# Nanobody recognition of tubulin-specific chaperone A

A tyrosine projects from the helical surface of bacterial tubulin-specific chaperone A, and all three binding loops of a designed nanobody gather around it. The structures and binding outcomes described here are computed predictions, and none comes from an experiment.

Target sequence: MTISDRYREITREVRAFVTGLGEGEEGAENRRFREAGKALATLDELREAVGDIPRIKLESSLTPVLLKAHQKLDQARLLFEEAGEEDRAAKAWELEQKIYRLLNDL

Starting nanobody: EVQLVESGGGLVQPGRSLTLSCAASGFTFSSYLMGWYRQAPGKQRELVAAIIRSGSTPADSVKGRFTISRDNAKNSIYLQMNSLRPEDTALYYCARMEYGYGTLGKVVWGQGTQVTVSS

Here is the predicted structure of the unmutated complex.
Amino acid sequence: MTISDRYREITREVRAFVTGLGEGEEGAENRRFREAGKALATLDELREAVGDIPRIKLESSLTPVLLKAHQKLDQARLLFEEAGEEDRAAKAWELEQKIYRLLNDL
Amino acid sequence: EVQLVESGGGLVQPGRSLTLSCAASGFTFSSYLMGWYRQAPGKQRELVAAIIRSGSTPADSVKGRFTISRDNAKNSIYLQMNSLRPEDTALYYCARMEYGYGTLGKVVWGQGTQVTVSS
Repeated sequence: MTISDRYREITREVRAFVTGLGEGEEGAENRRFREAGKALATLDELREAVGDIPRIKLESSLTPVLLKAHQKLDQARLLFEEAGEEDRAAKAWELEQKIYRLLNDL
Repeated sequence: EVQLVESGGGLVQPGRSLTLSCAASGFTFSSYLMGWYRQAPGKQRELVAAIIRSGSTPADSVKGRFTISRDNAKNSIYLQMNSLRPEDTALYYCARMEYGYGTLGKVVWGQGTQVTVSS
């Protein structure tokens, strides 16, 4: 799998997670759901263009975006833990680990 | 053994600057996601800034005021804190994110260094 394929796969997994949180309109009102949504929004901004990024520029272009998404998921994880939503916190942590692995492979 | 040792905290007046340092030992520094977290009394620990290799991102709450950096030769990361405000008062922790498959990753923490912003 290419770096761009892995990026898009992570984006799809984060989207599935965020979509499962916000089946009600109330999801956007809670900070833990908003922070998870911001992780998706950050990844989506580059999703269309990532396949066109030259290999020499992949690390510099993707690192700030992936770090931001990781940061938002980590904040959401902490808020899910505070809210007692352990399964959602564990899923956020799993997605953070996938982002971290991609960051290490750049 | 893995160790993270923070230094540089103290009492400072609002509007002033402070630089935190974190010396790391016991691991190959260059590949790890490193960061600064802070925890104010009665609040949850929050990420302040993160860095991997040469790329970094600050948290929204400190964007434009705090900068994370690293020096691989000294196995150290730094947090430059400018325009300090009373709400920045917290115990600041250096952290190393260790990854694993699924949920097996861990965060390695330093002991923390106190920053107090008060007139």

Numbering runs sequentially along each chain, without an antibody scheme. The tyrosine is target Y100, met by binder L33 in CDR1, I52 in CDR2, and M97 and Y99 in CDR3. Nearby, target L67, H70 and W93 offer further packing surface, while E59, K68 and K72 form salt bridges with the binder. Each variant is made from, and compared with, the incumbent, the best design so far.

## R53K/K106Y

With R53K in CDR2 and K106Y in CDR3, the variant underperforms the starting design in silico. Binder R53 pairs with target E59 and hydrogen-bonds to the backbone of L103. Lysine keeps the charge but loses both links, only grazing target N104. Position 106 stays at the margin of target W93, although binder L104 gains contact with that ring. The lost polar links may contribute, but neither substitution is tested alone.

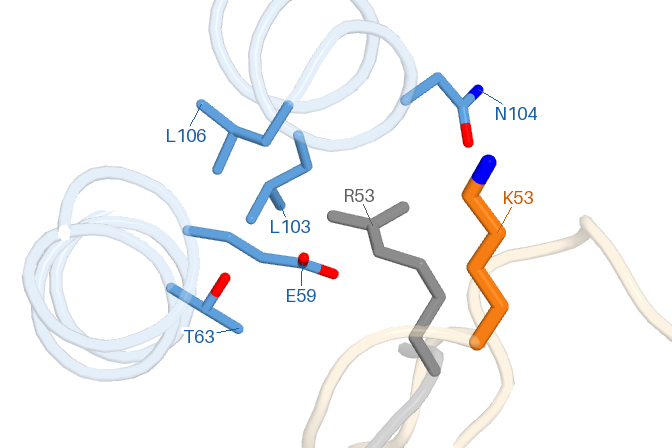
R53K beside target E59, L103 and N104, with the old side chain gray, the new one orange and target residues blue. The close-ups each come from a single predicted structure, whose polar contacts are dashed; the description keeps to bonds found in a majority of the models.

## A59L/G100D

The modelled interaction gets weaker with A59L in CDR2 and G100D in CDR3. Leucine reaches target L67, K68 and Q71, where alanine only brushes Q71. Aspartate loses the glycine's backbone hydrogen bond to target Q97 and scarcely meets R101. Binder L33 and I52 also lose contacts, suggesting that the added packing comes at the expense of the central fit.

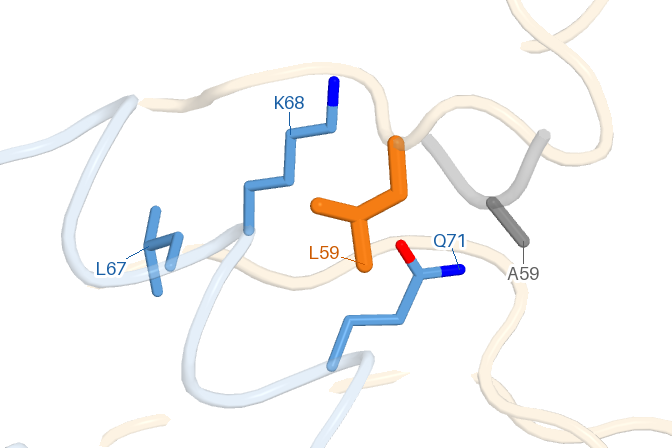
A59L beside target L67, K68 and Q71.

## L33R/G55P

Combining L33R in CDR1 with G55P in CDR2 makes the modelled interaction far weaker. Binder L33 lies against target H70 and Y100, while G55 skims T63 and L67. The variant has no reliable pose, so its contacts are unknown. A long, charged side chain may fit poorly between the rings, or proline may distort CDR2.

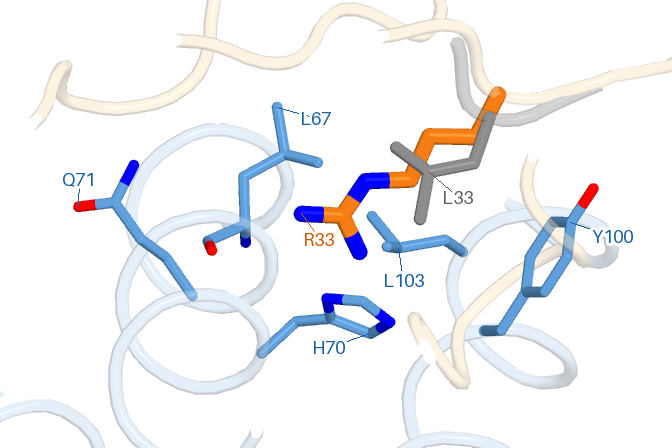
L33R laid onto the earlier design's pose, near target L67, H70 and Y100.

## G100I/Y101R

The adjacent CDR3 substitutions G100I/Y101R underperform in silico. In the incumbent, the backbone of binder G100 bonds to target Q97, and binder Y101 both rests against and hydrogen-bonds to target R101. Neither replacement holds a lasting contact. Isoleucine may restrict the loop, and the new arginine may be repelled by the target's.

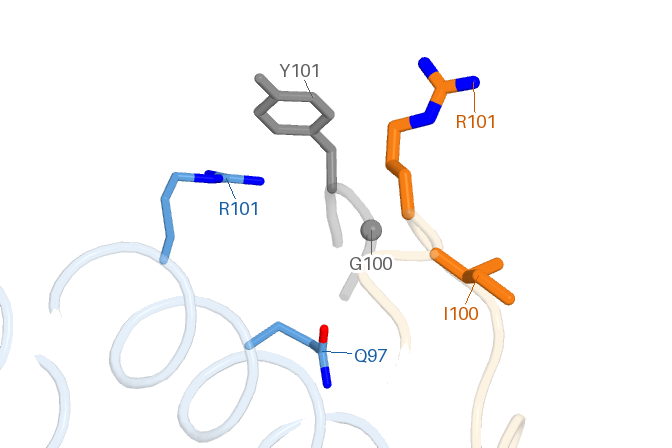
G100I/Y101R beside target Q97 and R101.

## T57N

T57N, in CDR2, leaves the modelled interaction essentially unchanged. Threonine rests on target L67, whereas asparagine lies against K68 and Q71 and hydrogen-bonds to the latter. Binder D60 meanwhile loses its salt bridge to target K68. Gains and losses appear to cancel, and the starting design remains the incumbent.

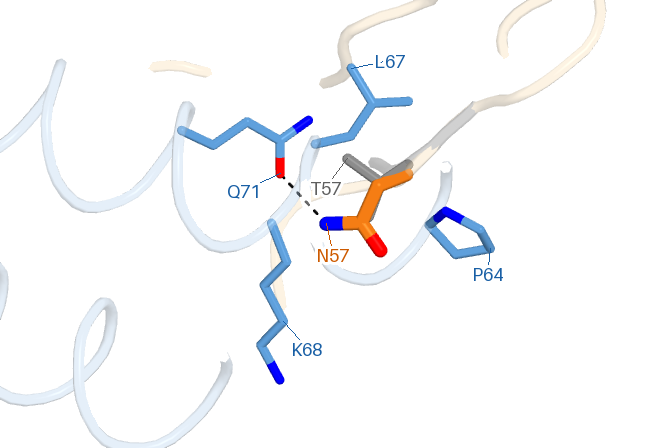
T57N among target P64, L67, K68 and Q71.

## S31N/M97G

The variant carrying S31N in CDR1 and M97G in CDR3 underperforms by a wide margin in silico. Binder S31 is peripheral, but M97 spans target H70, W93 and Y100. No dependable pose emerges after the change. Removing the side chain that fills this aromatic patch is the likelier cause, though the pair does not isolate it.

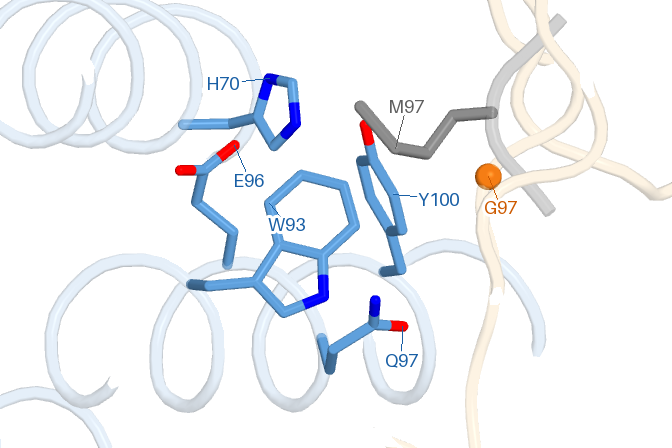
M97G among target H70, W93 and Y100.

## E98D/G105L

E98D/G105L, both in CDR3, sharply weakens the modelled interaction. Binder E98 only brushes target Q97 and Y100, and G105 is similarly loose against W93 and Q97. The variant cannot be placed with confidence, and such faint contacts do not explain the loss. These residues may instead support the loop's shape.

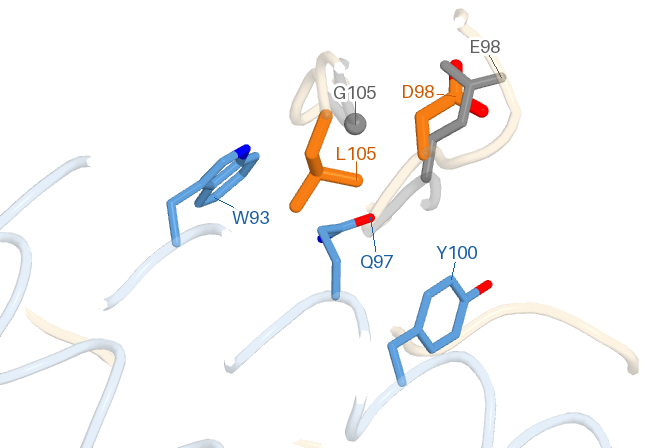
E98D/G105L near target W93, Q97 and Y100.

## M97F

The single CDR3 substitution M97F outperforms the starting design in silico and becomes the incumbent. Phenylalanine keeps methionine's partners, target H70, W93 and Y100, along with the backbone hydrogen bond to Y100. The gain therefore probably reflects fit: a flat, rigid ring may fill this aromatic patch better than a flexible chain.

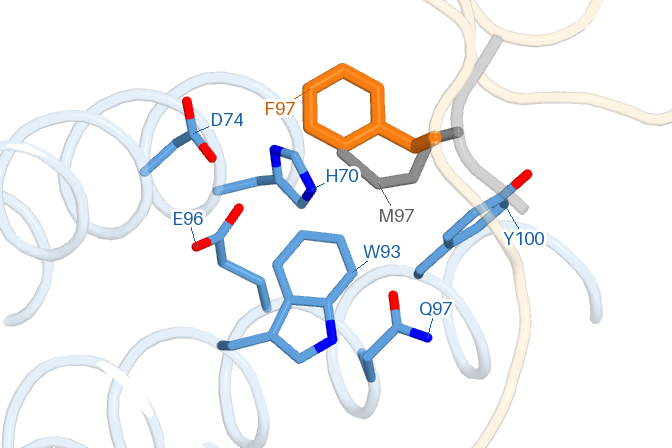
M97F among target H70, D74, W93 and Y100.

## G55S/Y99L

With G55S in CDR2 and Y99L in CDR3, the modelled interaction gets much stronger, and both are carried forward. Serine settles against target T63, which glycine hardly reaches. Leucine retains the incumbent tyrosine's contacts with target Y100 and R101 and adds Q97.

Elsewhere, binder A50 and T57 gain contacts with target Q71, and binder L47 gains a backbone hydrogen bond to Q75, although binder Y37 loses its packing against target D74. The interface seems to settle more favorably as a whole, and the credit belongs to the pair.

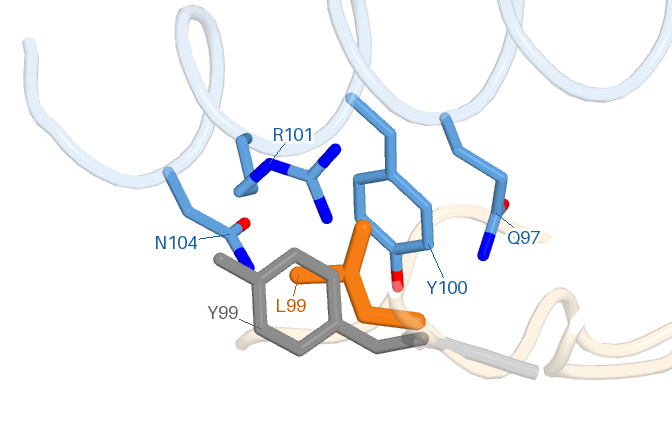
Y99L beside target Q97, Y100, R101 and N104.

## F97M/L99F

In CDR3, F97M/L99F underperforms the new incumbent in silico. Methionine still meets the aromatic patch but lacks the contact that F97 makes with target D74. Phenylalanine at 99 keeps target Y100 while trading Q97 and R101 for N104. Binder L104 also loses backbone hydrogen bonds to target W93 and Q97. Reversing M97F plausibly explains some of the decline, leaving the effect of L99F uncertain.

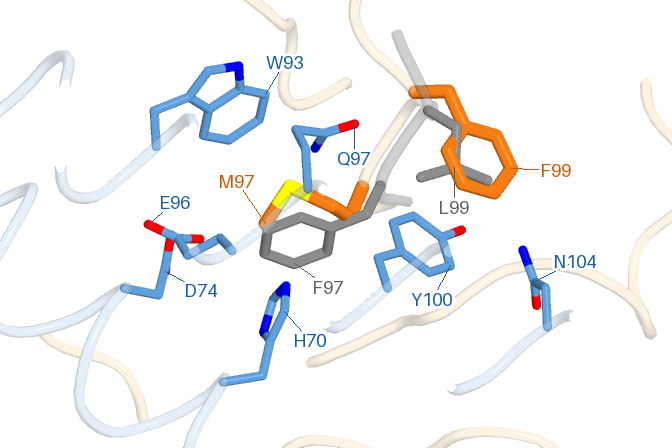
F97M/L99F beside target H70, D74, W93, Y100 and N104.

## F97Y/L99K

At the same positions, F97Y/L99K gives a far weaker modelled interaction. Tyrosine gains a hydrogen bond to target D74 but loses contact with W93, and lysine retains only Y100 among leucine's partners. Binder L104 again loses its backbone bonds. The hydroxyl may draw the ring out of place, and lysine brings a positive charge near target R101; either could outweigh the new bond.

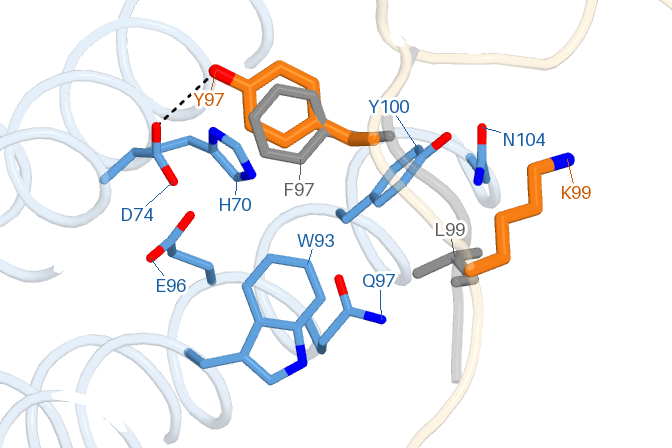
F97Y/L99K beside target D74, W93, Q97 and Y100.

## F97W

F97W alone performs on a par with the incumbent in silico and is not adopted. Tryptophan preserves phenylalanine's contacts and adds a hydrogen bond to target E96, but binder A50, D60 and L99 each give up a contact. The patch seems to accept the larger ring at an offsetting cost elsewhere.

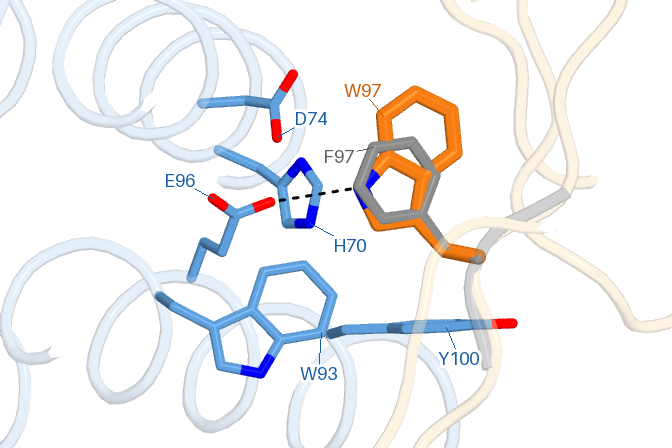
F97W among target H70, W93, E96 and Y100.

## Y32M/R53N

The modelled interaction holds steady with Y32M in CDR1 and R53N in CDR2, so the incumbent stays. Either residue at 32 only skims target Y100. Asparagine at 53 forfeits arginine's salt bridge to target E59 and its hydrogen bonds to T63 and L103. The contacts do not explain this tolerance, which suggests that those links are dispensable, at least alongside Y32M.

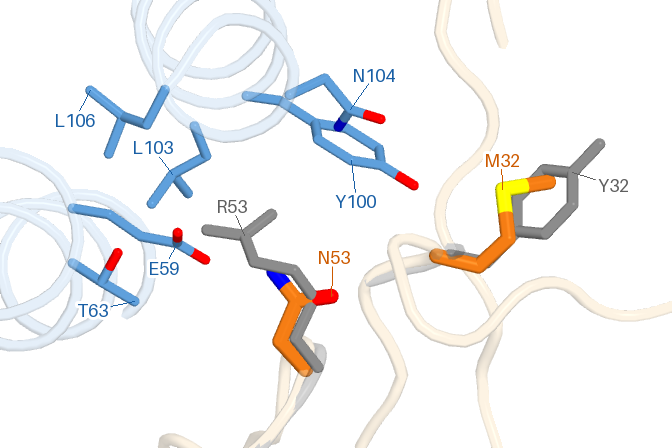
Y32M/R53N near target E59, T63, Y100 and L103.

## Y101W

Y101W, in CDR3, makes no appreciable difference in silico, and tyrosine is retained. Both rings lie against target R101, consistent with either aromatic face being an adequate partner for arginine.

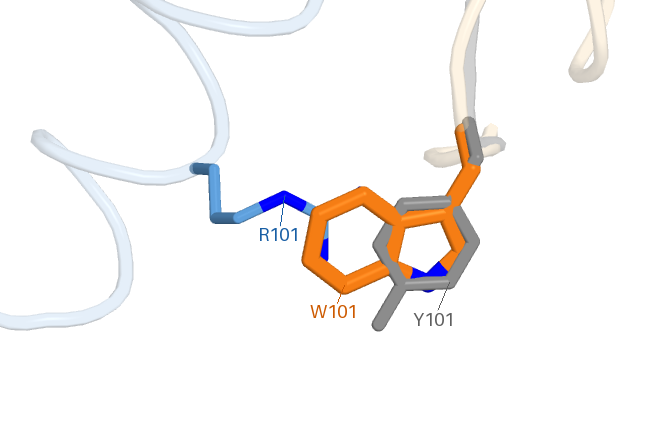
Y101W beside target R101.

## Y32S/S56W

Pairing Y32S in CDR1 with S56W in CDR2 strengthens the modelled interaction, and this variant becomes the incumbent. Before and after, position 32 only grazes target Y100, and position 56 only grazes L67, so direct contacts do not explain the gain.

The changes appear elsewhere. Binder L47 moves its backbone hydrogen bond from target Q75 to Q71 and meets D74, while binder D60 gains a salt bridge to target K38. Binder A50 and T57 each lose a link to Q71. A small repositioning of the nanobody may be responsible.

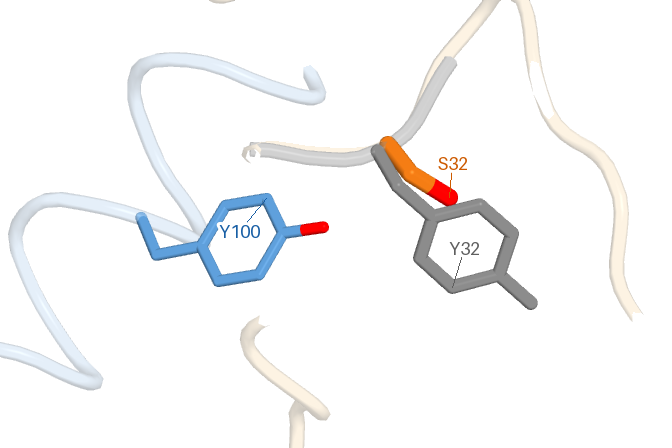
Y32S near target Y100.

## R53I/L99I

With R53I in CDR2 and L99I in CDR3, the variant underperforms heavily in silico. Isoleucine at 53 makes no stable contact in place of arginine's links to target E59, T63 and L103. At 99 it keeps leucine's current partners, target Y100, R101 and N104, while binder L47 loses its bond to Q71. Since Y32M/R53N tolerates losing arginine's links, their loss is an incomplete explanation. Isoleucine's branching close to the backbone may strain either loop.

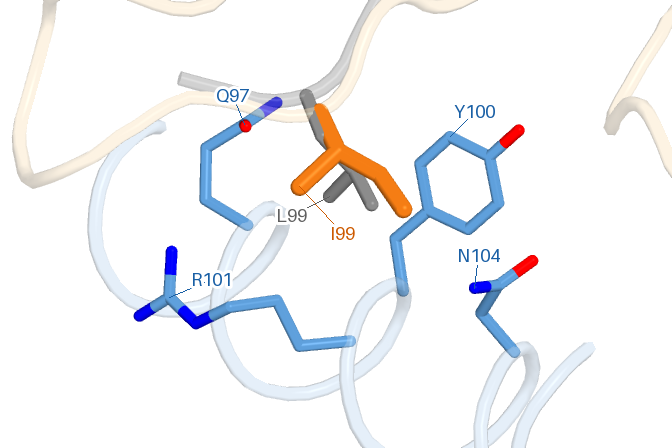
L99I beside target Q97, Y100, R101 and N104.

## What the target asks of a binder

The best design overall carries Y32S/G55S/S56W/M97F/Y99L. It far outperforms the starting design in silico, and its interface is predicted with confidence.

Final nanobody: EVQLVESGGGLVQPGRSLTLSCAASGFTFSSSLMGWYRQAPGKQRELVAAIIRSSWTPADSVKGRFTISRDNAKNSIYLQMNSLRPEDTALYYCARFELGYGTLGKVVWGQGTQVTVSS

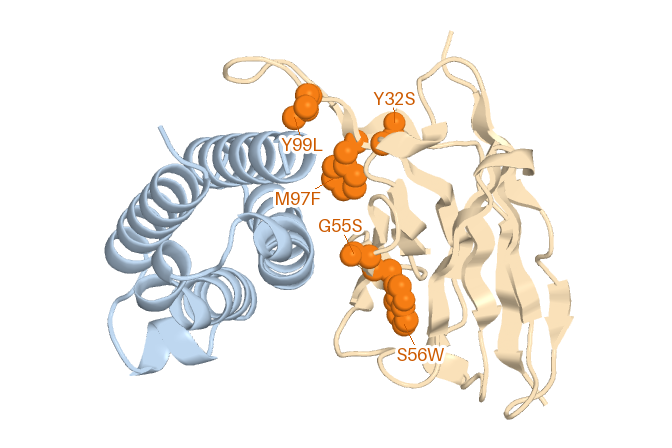
The whole final complex, with the target pale blue, the binder pale orange and side chains that differ from the start as orange spheres.

The predictions favor a hydrophobic core around target Y100, built from binder L33, I52, F97 and L99. The clearest preference is at 97, where phenylalanine or tryptophan spans target H70, W93 and Y100. Leucine at 99 with serine at 55, and serine at 32 with tryptophan at 56, are supported only as pairs.

Around this core, the favored design places polar partners: binder Y37 at target D74 and R77, D60 at target K38 and K72, and R53 at target E59. There is some latitude for asparagine at 57, for asparagine at 53 alongside Y32M, and for tryptophan at 101.

The predictions disfavor variants that put a positive charge at binder 33 or 99, glycine or tyrosine at 97, isoleucine at both 53 and 99, or larger residues in place of the CDR3 glycines at 100 and 105. Each of these cautions rests on paired substitutions. Taken together, the modelled results favor preserving the fit against the target's aromatic patch over adding contacts that disturb it.